# Side-chain variation at the interface between a nanobody and a glucan branching enzyme

The starting design is a nanobody (VHH) of 122 residues, modelled against a sequence from 1,4-alpha-glucan branching enzyme that may represent a single domain. All structures and binding changes described here are computed predictions, and none has been measured.

Starting design: DVQLVESGGGLVQPGGSLRLSCAASGFTFSDADMGWFRQAPGKEREFIGAIDSDGDISWYAYSEKGRFTISRDNSKNTLYLQMNSLRPEDTAVYYCAALRSNVFSRRFIDYWGQGTLVTVSS

Target: MSSSDTTNDHGTIQKWAEARDGRPSVVRTGGKGGVLRIDFGEKEADFEEVSWEEFFKIFEENKLSFLYQDKTKDGKTSRFNKFVERE

Residues are numbered sequentially along each chain, without an antibody numbering scheme.

The nanobody sits with its CDR3 loop along a target strand, where binder Asn102 and Phe104 form backbone hydrogen bonds with target Phe83, and Phe104 also with Glu85. Binder Val103 rests against a hydrophobic patch made of target Val35, Leu64 and Phe83. Further along the loop, Ser105 and Arg106 meet target Glu85, while Arg107 and Phe108 reach target Asn62 in a helix.

Outside this loop, Asp33 of CDR1 forms a salt bridge with target Lys82. In CDR2, Ile57 lies against target Phe80, and Trp59 covers target Leu67, Lys82 and Val84. Framework Tyr62 adds a backbone hydrogen bond to target Glu87.

Each step mutates the best design so far, called the reference, and is compared with it.

## 1. D52Y and S105L

Relative to the reference, the variant carrying D52Y and S105L is predicted to bind far worse. Beforehand, binder Asp52 in CDR2 only grazes target Phe80, and Ser105 in CDR3 lies against target Glu85. The variant cannot be placed reliably on the target, so its contacts are unknown. Both mutations replace small polar groups with bulkier ones and may crowd the interface, but their effects cannot be separated here. Neither is kept.

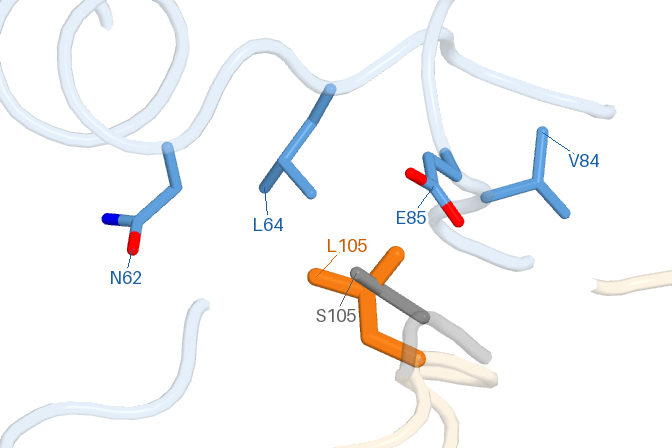
S105L is shown with target Asn62, Leu64, Val84 and Glu85, with the old side chain in gray, the new one in orange and target residues in blue. In every panel, a dashed line is a polar contact in that particular model; the discussion ignores those that don't recur across predictions.

## 2. N102G

N102G is expected to make the nanobody a more potent binder than the reference. Binder Asn102 contacts target Arg37 and Lys82 and hydrogen-bonds to Asn81 and the Phe83 backbone, whereas glycine merely brushes target Gly30, Gly31, Lys32 and Gly34.

The pose shifts. Binder Val103 leaves target Val35 and Phe83 for Gly33, Val84 and a backbone hydrogen bond with Lys32, while binder Phe104 loses its backbone bond to Phe83. The flexibility of glycine may permit an alternative fit that compensates for these losses. N102G is carried forward.

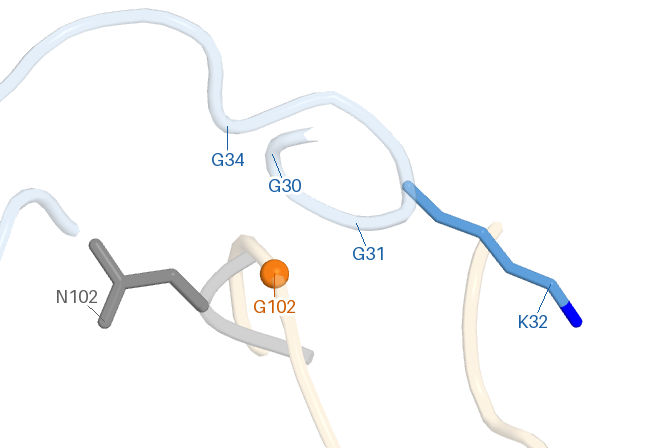
N102G is shown with target Gly30, Gly31, Lys32 and Gly34, with the old binder superimposed on the new pose.

## 3. D54P and S105A

In the model, D54P with S105A seems to disfavor complex formation relative to the reference. Binder position 54, in CDR2, has no persistent target contact as either residue. Binder Ser105 hydrogen-bonds to target Glu85 in the reference, and alanine stays in contact but cannot make that bond. As the pose shifts, binder Val103 also loses its backbone bond to target Lys32. The missing hydroxyl is a plausible cause, although proline could independently constrain CDR2. The pair is discarded.

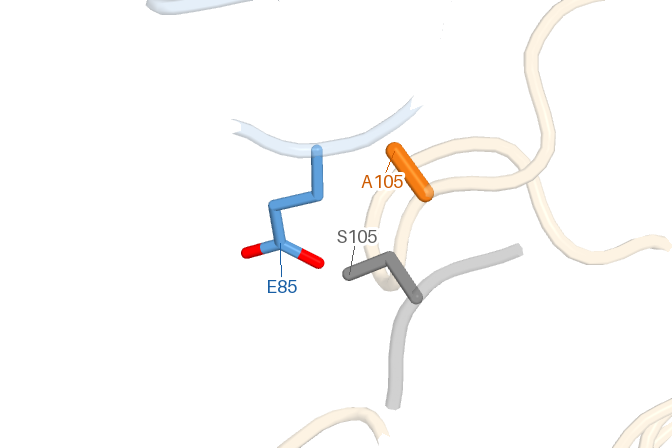
S105A is shown beside target Glu85.

## 4. S105A

S105A alone is predicted to lower affinity. The hydrogen bond to target Glu85 again disappears and the pose moves, drawing binder Val103 away from target Lys32, Gly33 and Glu85 toward Phe83. New hydrogen bonds from binder Ser101 to target Arg37 and from binder Phe104 to target Phe83 apparently do not compensate. Removing the serine hydroxyl is thus enough to incur a penalty without the proline, and Ser105 stays.

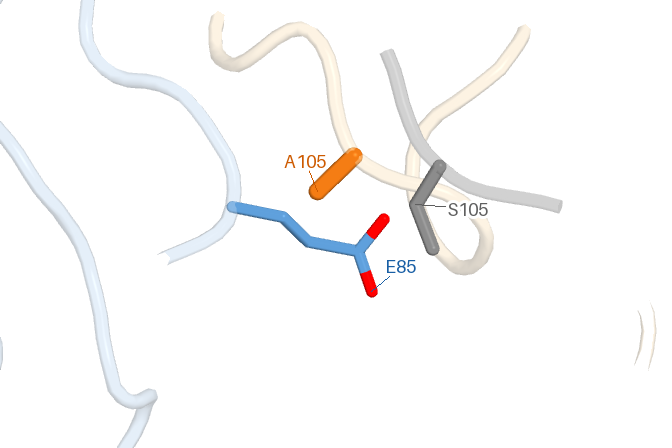
The single mutation S105A is shown with target Glu85.

## 5. S58A

Benchmarked against the reference, the S58A variant ranks higher for predicted binding. This CDR2 residue makes only glancing contact with target Ser4, whether as serine or alanine, so the contacts do not explain the gain. An effect on local conformation is conceivable, since it lies between the binder's interface residues Ile57 and Trp59. The reference now carries S58A and N102G.

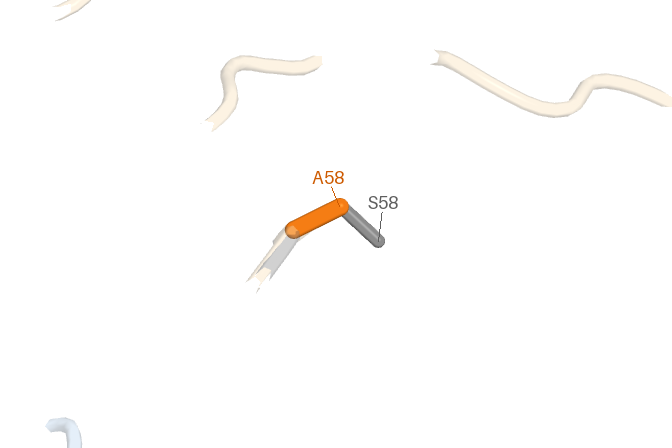
S58A is shown with no target residue near enough to be drawn.

## 6. S105A in the Ala58 background

Modelled binding after S105A is weaker than that of the new reference. Binder residue 105 exchanges its hydrogen bond to target Glu85 for simple contact, and binder Val103 loses target Lys32 and Gly33. Binder Ile57 moves from target Leu67 to Gln69, while binder Asp56 and Ser101 gain hydrogen bonds to target Ser2 and Arg37, respectively. The recurring penalty suggests that a small hydrogen-bond donor suits the Glu85 carboxylate. Serine is retained.

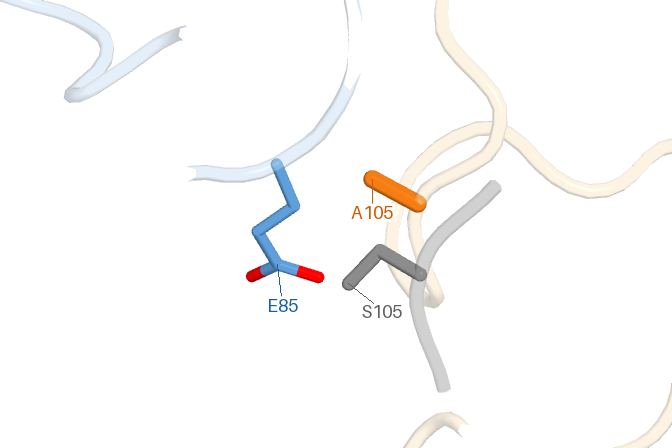
S105A is drawn next to target Glu85.

## 7. D52Y

Relative to the reference, the D52Y variant is computed to bind far worse. Binder Asp52 rests against target Phe80, and the larger tyrosine also reaches Leu67 and Lys82. The pose shifts, however: binder Ile57 loses target Leu67, Trp59 loses target Lys82, and Val103 loses its backbone bond to target Lys32 while gaining Phe83.

The ring appears to compete for surface that its CDR2 neighbors already occupy. Tyrosine could therefore account for much of the loss in step 1, although that does not show S105L to be harmless. D52Y is rejected.

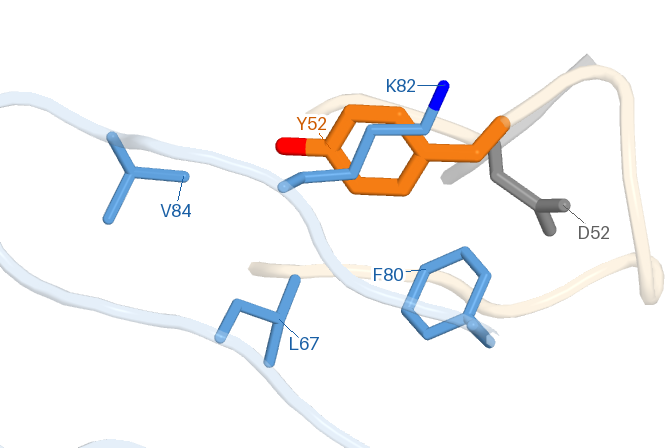
D52Y is shown among target Leu67, Phe80, Lys82 and Val84.

## 8. D52N and A58S

Together, D52N and A58S are expected to make the nanobody a less potent binder than the reference. Asparagine removes the charge at binder position 52 and only skims target Phe80 and Lys82, where aspartate sits firmly against Phe80. Binder residue 58 remains at the margin of target Ser4. Because A58S undoes the favorable mutation of step 5, the decline cannot be assigned to asparagine. The reference is unchanged.

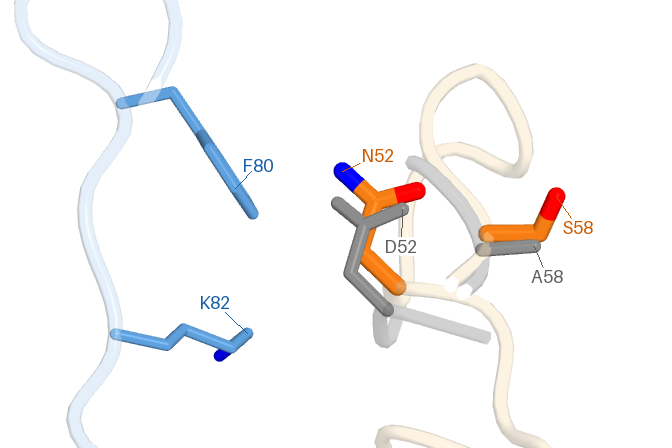
D52N and A58S are shown with target Phe80 and Lys82.

## 9. V103F

In the prediction, V103F seems to strongly disfavor complex formation relative to the reference. Binder Val103 contacts target Gly33, Leu64, Val84 and Glu85 and shares a backbone hydrogen bond with Lys32. Phenylalanine instead meets target Val35, Leu36, Asn62, Leu64 and Phe83.

In the shifted pose, binder Ser105 loses its hydrogen bond to target Glu85, and binder Ile57 trades target Ser4 and Leu67 for Gln69. Although the ring finds hydrophobic partners, its bulk probably displaces other parts of the interface. Valine stays.

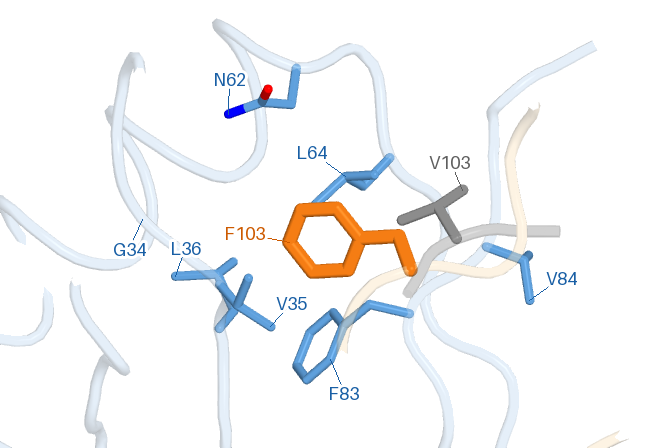
V103F is shown with target Gly34, Val35, Leu36, Asn62, Leu64, Phe83 and Val84.

## 10. L99V and G102N

The combination of L99V and G102N is predicted to enhance affinity. Binder residue 99, in CDR3, has no lasting target contact before or after. The restored Asn102 recovers its contacts with target Arg37 and Lys82 and its hydrogen bonds to Asn81 and the Phe83 backbone. The pose shifts, returning binder Val103 from target Lys32 to Val35 and Phe83. Binder Asp33 settles against target Lys82, while Ile57 leaves target Ser4 and Leu67.

Since removing Asn102 is favorable in step 2, its value may depend on its surroundings, with Val99 perhaps shaping the loop. Neither mutation is isolated here, and both are carried forward.

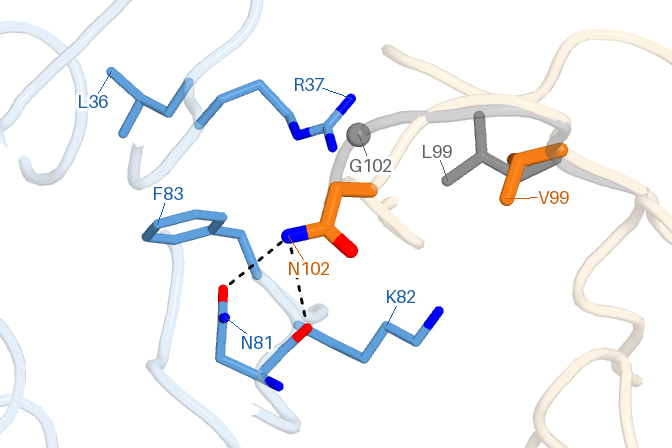
G102N and L99V are shown with target Leu36, Arg37, Asn81, Lys82 and Phe83, with the old binder superimposed on the new pose.

## 11. N102Q and F108Y

Benchmarked against the reference, the variant with N102Q and F108Y ranks about equally for predicted binding. Binder Gln102 preserves the contact with target Arg37 and the bonds to the Asn81 and Phe83 backbones, exchanging the other Asn81 bond for one to Lys82. In the same loop, Tyr108 remains against target Val35 and Asn62 and adds a hydrogen bond to the latter. Conserving the amide and the aromatic ring seems sufficient, but the pair brings no clear gain and is not adopted.

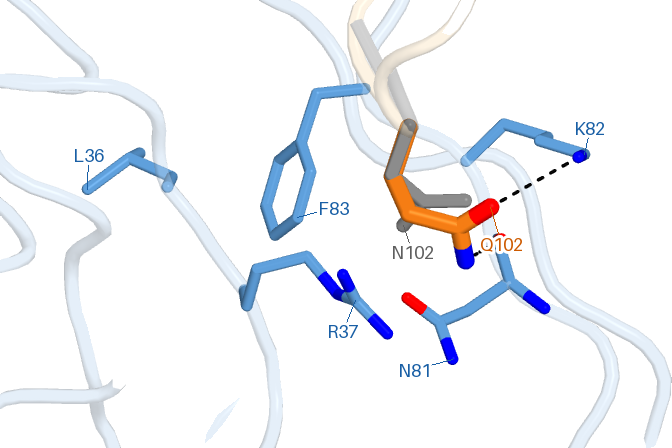
N102Q is shown with target Leu36, Arg37, Asn81, Lys82 and Phe83.

## 12. N102V

Computed binding after N102V is far weaker. Binder Val102 keeps the backbone bond to target Phe83 and touches Lys82 and Phe83, but loses Arg37 and the hydrogen bonds to Asn81. Loss of the amide cannot be the whole explanation, because glycine also lacks it. Valine may offer neither the polar bonds of an amide nor the freedom of glycine to find another fit. Asn102 remains.

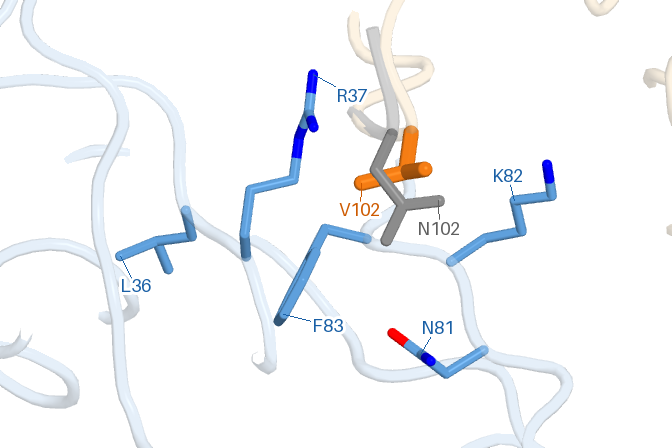
N102V is drawn among target Leu36, Arg37, Asn81, Lys82 and Phe83.

## 13. A58Y and R106G

Relative to the reference, the variant with A58Y and R106G is predicted to bind far worse. Binder Ala58 has no stable target contact, whereas tyrosine reaches target Phe80, which binder Asp52 loses as the pose shifts. In CDR3, Gly106 keeps the backbone hydrogen bond to target Glu85 but gives up the salt bridge made by arginine. Crowding near Phe80, loss of the charge pair or a looser loop could each contribute. Both mutations are dropped.

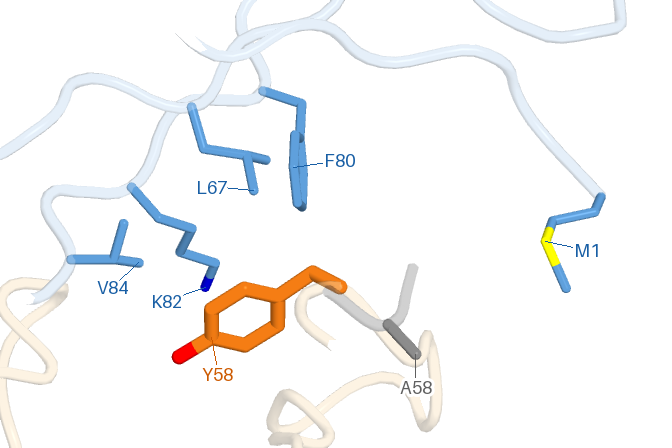
A58Y is shown with target Met1, Leu67, Phe80, Lys82 and Val84.

## 14. D52S and D56N

D52S with D56N is expected to leave the nanobody about as potent a binder as the reference. Binder Ser52 lies against target Phe80 as aspartate does, and binder residue 56 loses only a marginal contact with target Ser2. Unless their effects cancel, neither of these CDR2 charges appears essential. The reference is retained.

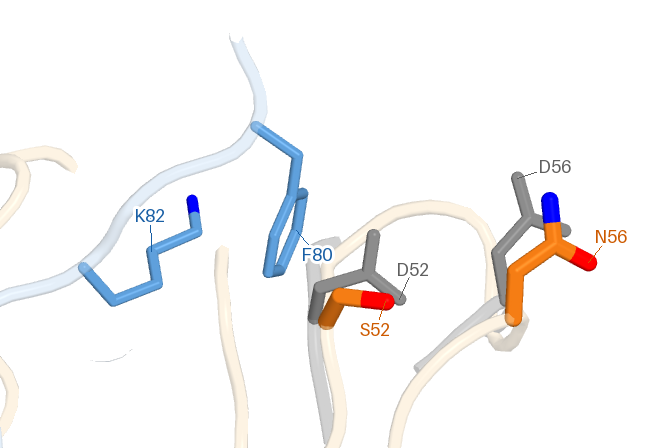
D52S and D56N are shown with target Phe80 and Lys82.

## 15. V103M

As modelled, V103M seems to disfavor complex formation relative to the reference. Methionine keeps the contacts of valine with target Val35, Leu64 and Phe83 and adds Leu36. Binder Phe108 loses target Val35 as Ser101 gains it, and binder Arg106 fits more closely against target Glu85. As with phenylalanine, a larger side chain may disturb the surrounding fit, and flexibility may explain the milder penalty for methionine. The mutation is not kept.

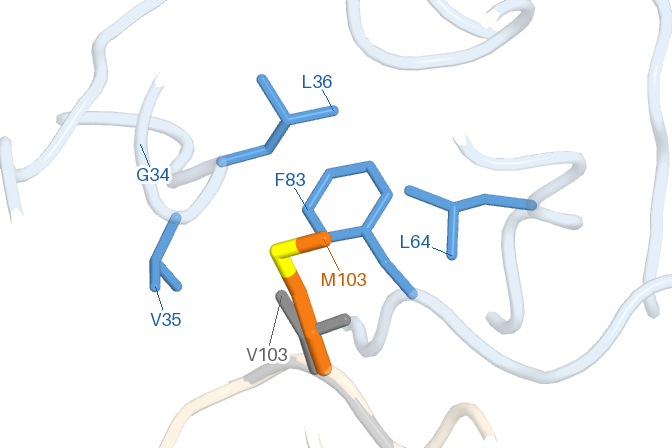
V103M is shown with target Gly34, Val35, Leu36, Leu64 and Phe83.

## 16. D33L and D52T

The combination of D33L and D52T is predicted to roughly preserve affinity. Binder Leu33 loses the salt bridge to target Lys82 but stays against that residue, plausibly along its hydrocarbon portion. Binder Thr52 maintains contact with target Phe80, and binder Arg107 gains a hydrogen bond to target Asn62. The salt bridge thus appears replaceable in this combination, but the reference stands.

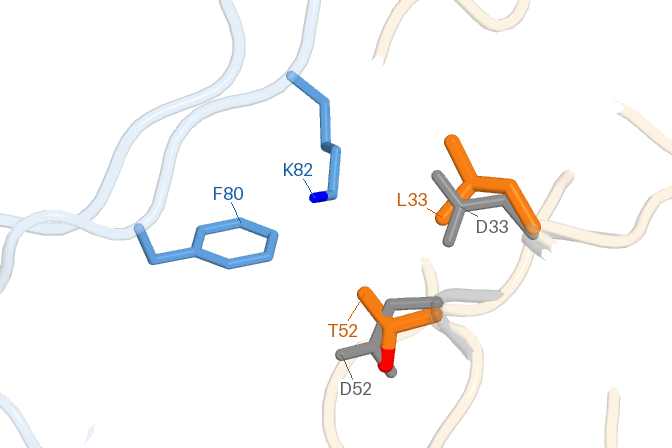
D52T and D33L are shown with target Phe80 and Lys82.

## The resulting design and the preferences of the target

The best design is the one obtained in step 10: DVQLVESGGGLVQPGGSLRLSCAASGFTFSDADMGWFRQAPGKEREFIGAIDSDGDIAWYAYSEKGRFTISRDNSKNTLYLQMNSLRPEDTAVYYCAAVRSNVFSRRFIDYWGQGTLVTVSS

It differs from the start only by S58A and L99V, since position 102 has returned to asparagine. It is predicted to bind far better than the starting design, and its interface is modelled with confidence. Neither altered residue contacts the target steadily, so the benefit is presumably indirect.

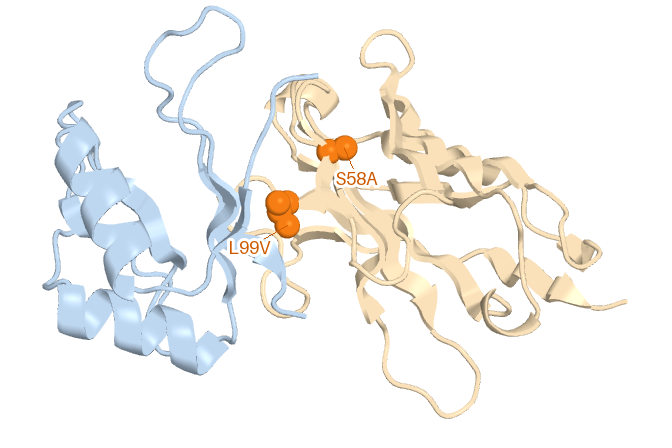
The whole final complex is shown with the target in pale blue, the binder in pale orange and the side chains changed by S58A and L99V as orange spheres.

The predictions favor a CDR3 whose backbone pairs with the target strand at Phe83 and Glu85. Binder position 102 suits an amide near target Asn81, with glycine an alternative in a different pose. Position 103 suits a compact valine against target Val35, Leu64 and Phe83. Target Glu85 is best served by the hydroxyl of binder Ser105 and probably the charge of Arg106, although the latter is never tested alone. At binder position 108, either phenylalanine or tyrosine appears acceptable.

Outside CDR3, the favored design keeps Ile57 against target Phe80 and Trp59 over target Leu67, Lys82 and Val84, though neither is varied. Binder position 52 accommodates small residues such as aspartate, serine or threonine, and position 33 can meet target Lys82 as aspartate or leucine. Alanine is preferred at binder position 58, and Val99 is favored together with Asn102.

The predictions argue against valine at binder position 102, alanine at 105, and added bulk at 52 or 103, where larger side chains reach new target residues while their neighbors lose existing contacts.